# Mutations in a minibinder against a cupin domain protein

The target was a cupin domain-containing protein from Halobacteria.

Target sequence: MSPSVVSLDDLDGDPHAAVFPGEEPKTVRLTLDAGESVPAHQHPGRTVVCHVLSGEVEMALGDDEVTVGAGEVARFDGGQDISPTAVEPSVALLVLAERPE

Starting binder sequence: ESINLKGVKNMEVVLVFYDKNGERIATSIYRGKATEESIKELAEIARKYFKEGAVAVNTIIETDKGEIVIRSFKSKEEFLEFLEELLKELKR

Predicted starting complex, target first:
Amino acid sequence: MSPSVVSLDDLDGDPHAAVFPGEEPKTVRLTLDAGESVPAHQHPGRTVVCHVLSGEVEMALGDDEVTVGAGEVARFDGGQDISPTAVEPSVALLVLAERPE
Amino acid sequence: ESINLKGVKNMEVVLVFYDKNGERIATSIYRGKATEESIKELAEIARKYFKEGAVAVNTIIETDKGEIVIRSFKSKEEFLEFLEELLKELKR
Repeated sequence: MSPSVVSLDDLDGDPHAAVFPGEEPKTVRLTLDAGESVPAHQHPGRTVVCHVLSGEVEMALGDDEVTVGAGEVARFDGGQDISPTAVEPSVALLVLAERPE
Repeated sequence: ESINLKGVKNMEVVLVFYDKNGERIATSIYRGKATEESIKELAEIARKYFKEGAVAVNTIIETDKGEIVIRSFKSKEEFLEFLEELLKELKR
């Protein structure tokens, strides 16, 4: 696999933009306006790494909730209901790593 | 609302079905070609789980062109209508 460099600001797509479309590891830019939420969804068989680049995101994770601010990284299981809500305008990078069986 | 499927050959679809108490009863994953047959298979999966007690389904679709769609449906009819829209988009 040859190296790829992508500028996140150049991607087209909100709230989700695929950074490396059709390729592993799945990498997504998440962009949310203040108060905007994504409906609950799951990434079965994956571990999610979420790096908030700017803003602040409340992550509803199953029965739990964590708040991730700019410069912070969260890691959580994809096999649960995931619903982010932006406290303020936010940009995050998501990597959806496949879990070994 | 509209999903762009132009040029799409492959997709990944995750369906999560919930009962009336909000409990997850099933998860279905499809990875493969984006075809009329695959959408019909998704419809059959949905009919099965709604018959088995599902009242809602959450959906995430990712295509090989980078389209990502996340939707929640609170009835079988809403979800099947969404699948019909996908079929229309596949016809180019």

All structures and binding effects described here were predicted by computation, and none was measured.

## E12L

Binder residue E12, on strand 1, formed a salt bridge with target K26, and the first mutant replaced it with leucine. The predicted effect of E12L on binding was strongly detrimental. The mutant could not be placed reliably on the target, probably because leucine offered no charge to pair with the lysine. The starting design remained the parent sequence.

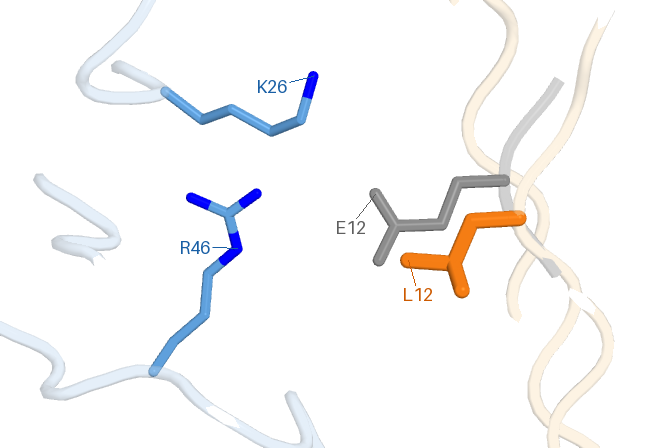
Close-up of E12L, with the old side chain in gray, the new one in orange and target residues K26 and R46 in blue. These views use one predicted model apiece and draw its polar contacts as dashes; the text counts only contacts that most of the models share.

## E12D

The same glutamate, paired with target K26, was next shortened to aspartate. In the computational screen, E12D was predicted to leave binding about unchanged. Aspartate kept the salt bridge, suggesting that charge mattered more here than length. The parent sequence retained E12.

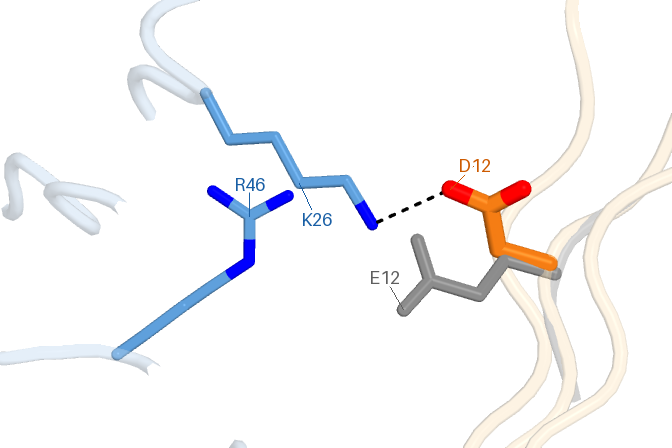
Binder mutation E12D beside target K26 and R46.

## V16R

On strand 1, binder V16 rested against target Q42 and was changed to arginine. The V16R change seemed to hurt predicted binding severely and was dropped. No dependable bound arrangement emerged, so new contacts could not be assigned. A long, charged side chain may not have fitted where the compact valine sat.

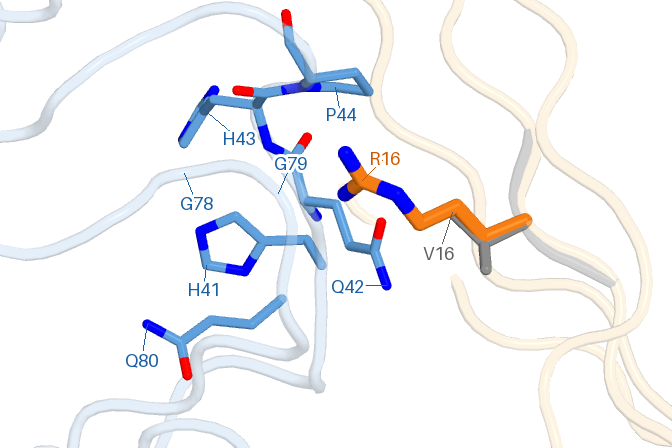
V16R laid onto the earlier design's pose, with target Q42, H43 and P44 among the residues drawn.

## I70V

Binder I70, on strand 4, lay against target H16, V38, P39 and H41. Mutation to valine removed one carbon. In comparison to the parent sequence, the binder carrying I70V showed a gain in predicted affinity. Valine gave up H16 but still touched V38, P39 and H41. A lost contact does not itself explain a gain, though the smaller side chain may have let the strand settle more comfortably against this target loop. I70V was carried forward.

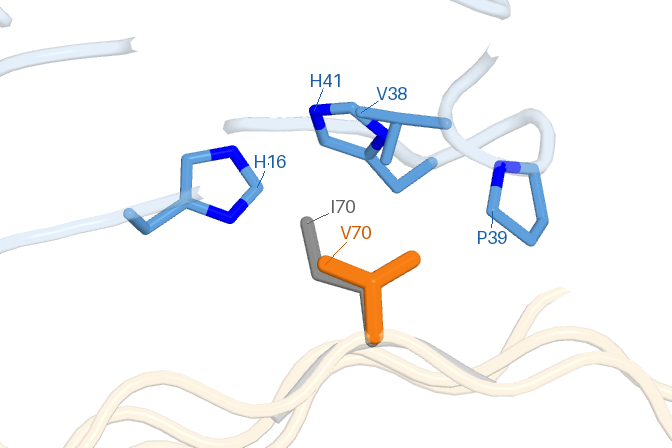
Binder mutation I70V among target H16, V38, P39 and H41.

## R31L

In the new parent sequence, R31 on strand 2 donated a hydrogen bond to the backbone of target P44 while lying near the like charge of target R46. When R31L was introduced, the modelled complex was weaker. Leucine made no lasting contact with the target, so losing the hydrogen bond apparently outweighed any relief of repulsion. R31 was kept.

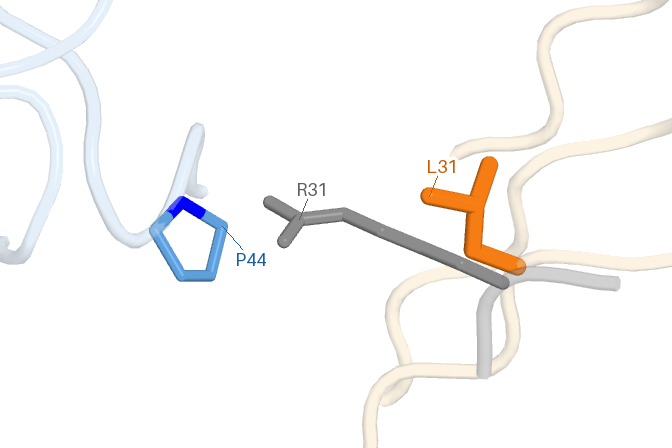
Binder mutation R31L near target P44.

## R31V

Valine, a residue well suited to strands, was also tried in place of the arginine that bonded to target P44. The computed effect of R31V on binding was detrimental, and it was not retained. Valine likewise found no steady partner, and binder S72 lost its contact with target P39. Both mutants suggested that position 31 needed reach and a hydrogen bond donor.

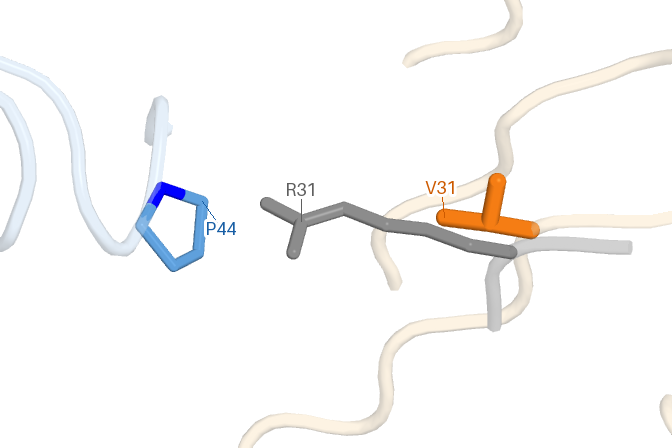
Binder mutation R31V near target P44.

## E12Q

The glutamate that formed a salt bridge from binder position 12 to target K26 was replaced by glutamine, its uncharged counterpart. In the screen, E12Q was predicted to weaken binding. Glutamine only grazed K26. Together with the aspartate and leucine mutants, this pointed to negative charge as the useful feature, with a polar amide a partial substitute at best. E12 stayed.

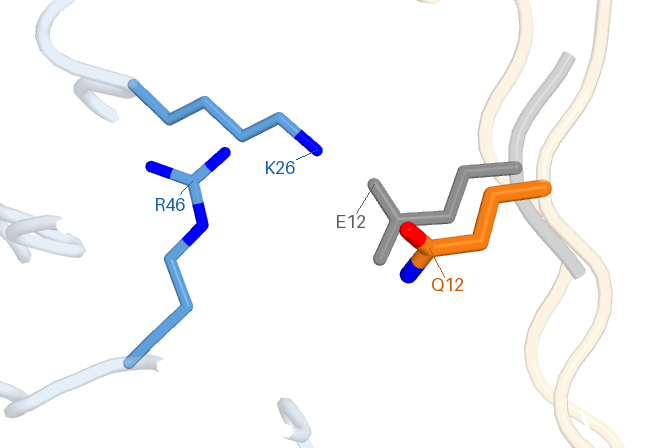
Binder mutation E12Q beside target K26 and R46.

## E62A

Binder E62, on strand 3, lay along target K26 and formed its own salt bridge with it. Alanine removed most of that side chain. The E62A change seemed to hurt greatly in the prediction and was discarded. The mutant had no well-defined position on the target, suggesting that E12 alone could not make up for the lost charge and packing at K26.

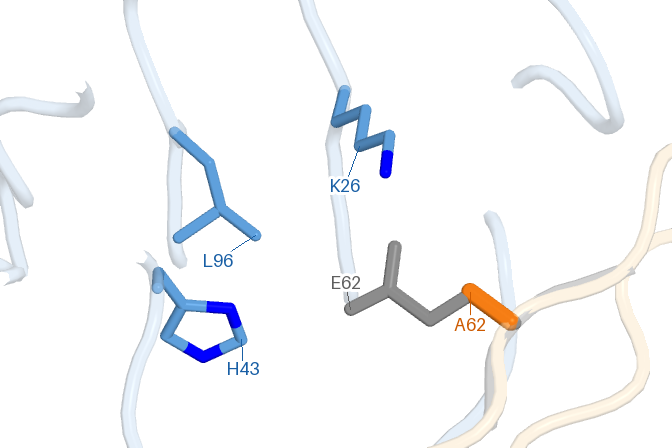
E62A laid onto the earlier design's pose, with target K26, H43 and L96.

## D64V

Binder D64 sat in a loop, just brushing target P21 and G22, and was changed to valine. Compared with the parent sequence, the binder carrying D64V showed a large loss of predicted affinity. Valine still brushed P21, and so small a difference in contacts did not explain the result. Aspartate often stabilizes turns, whereas a branched hydrophobic residue may have disturbed the binder's loop. D64 was retained.

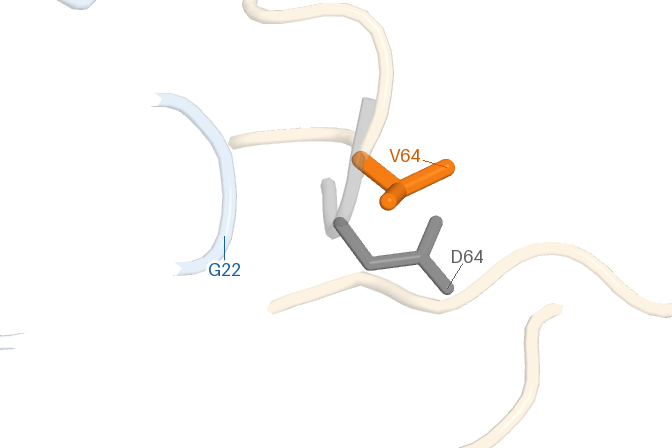
Binder mutation D64V near target G22.

## V70M

Binder V70, in contact with target V38, P39 and H41, was replaced with the longer, flexible methionine. When V70M was introduced, the predicted complex was much weaker, and the mutant could not be positioned with confidence. The order of valine, then isoleucine, then methionine was consistent with limited room at this site. Valine remained in the parent sequence.

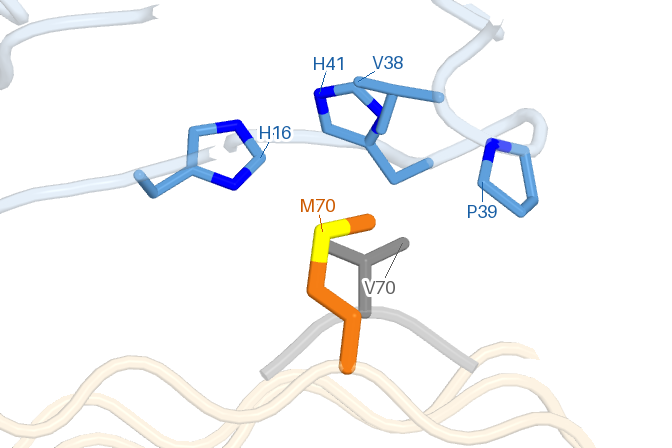
Binder mutation V70M among target H16, V38, P39 and H41.

## G66T

Binder G66, on strand 4, made only glancing contact with target A18 and P21 before its mutation to threonine. The predicted effect of G66T on binding was highly unfavorable, and glycine was kept.

The modelled mutant nevertheless gained contacts. T66 hydrogen bonded to the backbone of target D12, formed a backbone-to-backbone hydrogen bond with target A18 and pressed against P21. Binder R24 also gained a hydrogen bond to the backbone of target G79. These additions did not account for the loss. Glycine may have permitted a backbone shape that threonine could adopt only with strain.

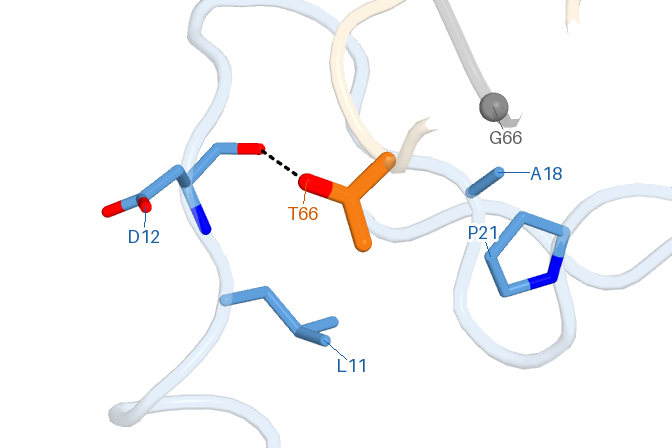
Binder mutation G66T with target L11, D12, A18 and P21.

## S72E

Farther along strand 4, binder S72 touched target P39 and was changed to glutamate. In the computational screen, S72E was predicted to strengthen binding. E72 touched the same proline and formed no new salt bridge, so the contacts left the cause uncertain. Its longer side chain may have covered more of the proline ring. S72E joined I70V in the parent sequence.

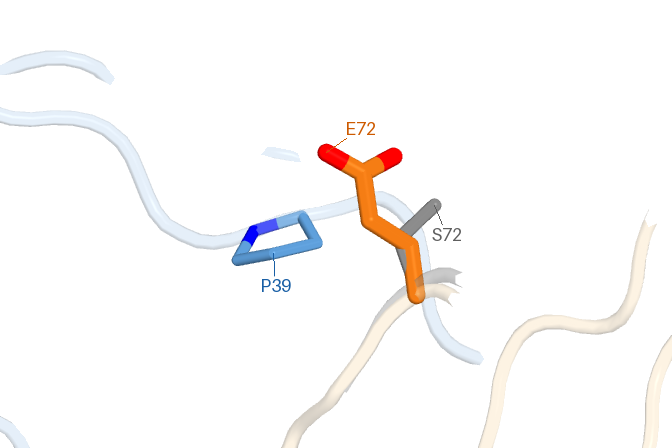
Binder mutation S72E beside target P39.

## R24E

Binder loop residue R24 had hydrogen bonded to target Q42 in the starting design, but in the current parent sequence it only skimmed target Q42 and D81. Mutation to glutamate reversed its charge. The R24E change seemed to help predicted binding. E24 accepted a hydrogen bond from Q42, which plausibly outweighed the cost of sitting near the negatively charged D81. R24E was carried forward.

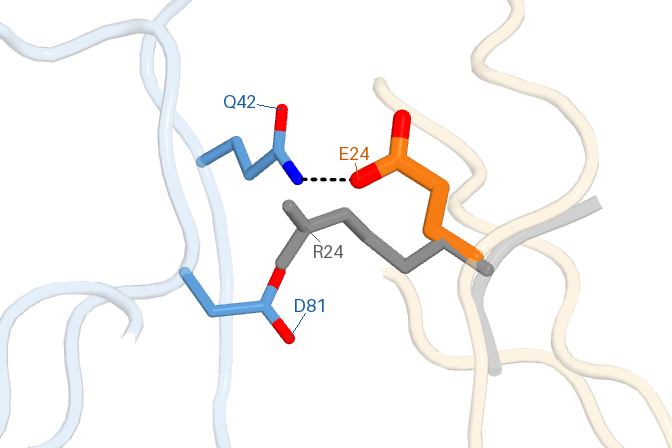
Binder mutation R24E with target Q42 and D81.

## V14Y

Binder V14, on strand 1, sat against target P44 and was enlarged to tyrosine. Relative to the parent sequence, the binder carrying V14Y showed a large loss of computed affinity. No reliable complex was obtained, perhaps because the aromatic ring was too bulky for the space beside the proline. V14 was kept.

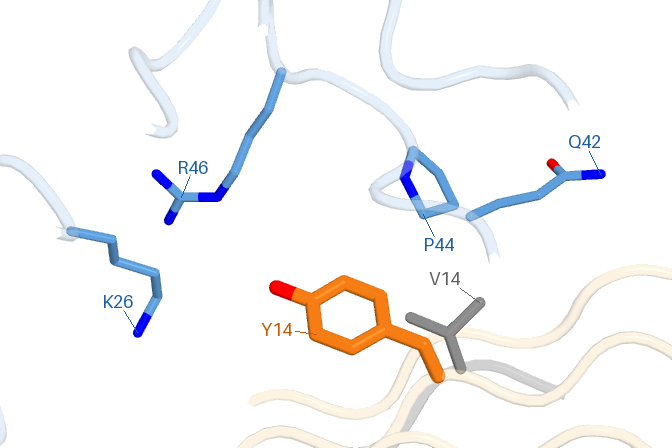
Binder mutation V14Y with target K26, Q42, P44 and R46.

## V14F

Phenylalanine, which lacks the hydroxyl of tyrosine, then replaced the same valine next to target P44. When V14F was introduced, the modelled complex was far weaker. Again the binder's placement was uncertain, which implicated the bulk of the ring in both mutants more than the hydroxyl. The parent sequence was unchanged.

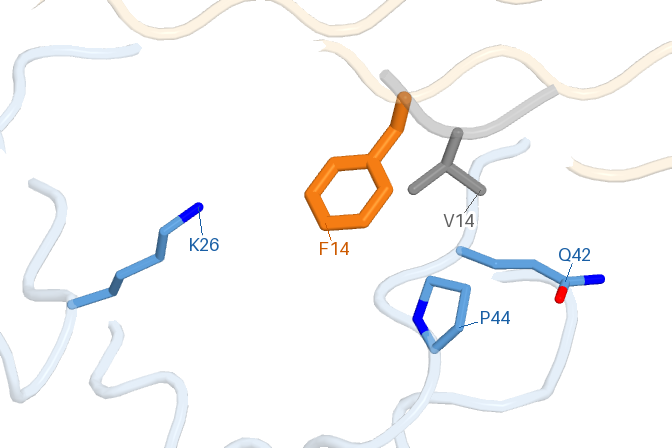
Binder mutation V14F with target K26, Q42 and P44.

## V16T

Binder V16, still resting on target Q42, was exchanged for threonine, which is similar in shape but polar. The predicted effect of V16T on binding was essentially neutral. T16 lightly touched target Q42 and D81. Set beside V16R, this suggested that the position tolerated some polarity in a small side chain. The mutation was not adopted.

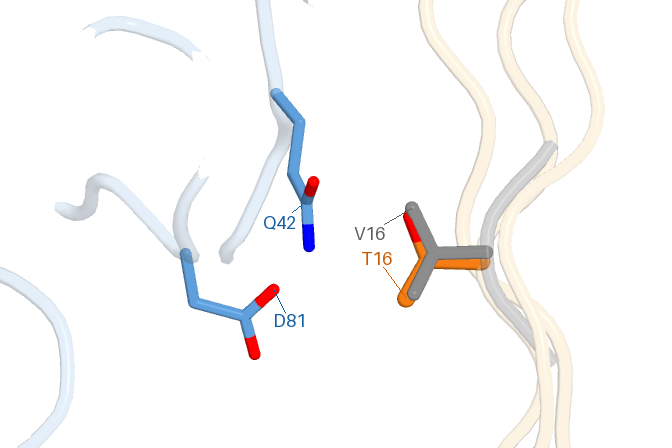
Binder mutation V16T near target Q42 and D81.

## The design carrying R24E, I70V and S72E

The best design in the series combined R24E, I70V and S72E. It was predicted to bind far better than the starting design, and its interface was modelled with confidence.

Final binder sequence: ESINLKGVKNMEVVLVFYDKNGEEIATSIYRGKATEESIKELAEIARKYFKEGAVAVNTIIETDKGEIVVREFKSKEEFLEFLEELLKELKR

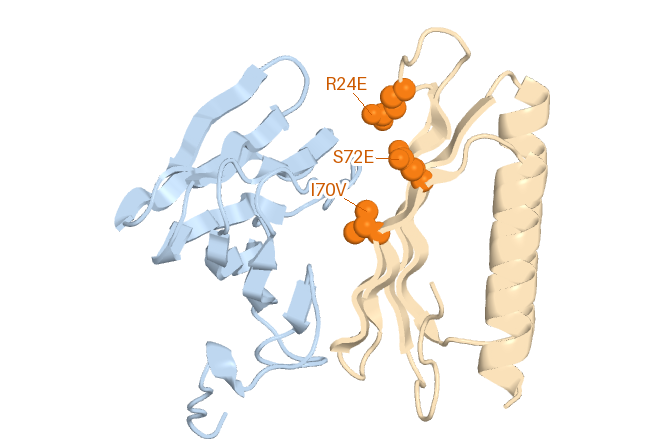
The whole final complex, with the target in pale blue, the binder in pale orange and the side chains changed by R24E, I70V and S72E as orange spheres.

## What the predictions favored

The predictions favored acidic side chains at binder positions 12 and 62, both paired with target K26, with either glutamate or aspartate serving at 12. Against the target loop from V38 to P44, they favored compact, branched residues: valine at 14 and 70, and valine or threonine at 16. Longer, charged side chains were preferred elsewhere along that loop, with R31 bonding to the P44 backbone, E24 bonding to Q42 and E72 lying against P39.

Several unmutated binder residues completed the modelled interface, although their importance was not tested. Y18 hydrogen bonded to target D81 and N58 to the backbone of target A40. I29 contacted target P44, I60 contacted H41, and I68 lay against H16, A18 and V28.

The predictions argued against removing either charge at target K26, placing aromatic rings at binder position 14 or long side chains at 16 and 70, and exchanging R31 for a shorter hydrophobic residue. They also favored keeping binder D64 and G66, where branched replacements were costly even though the original residues scarcely met the target.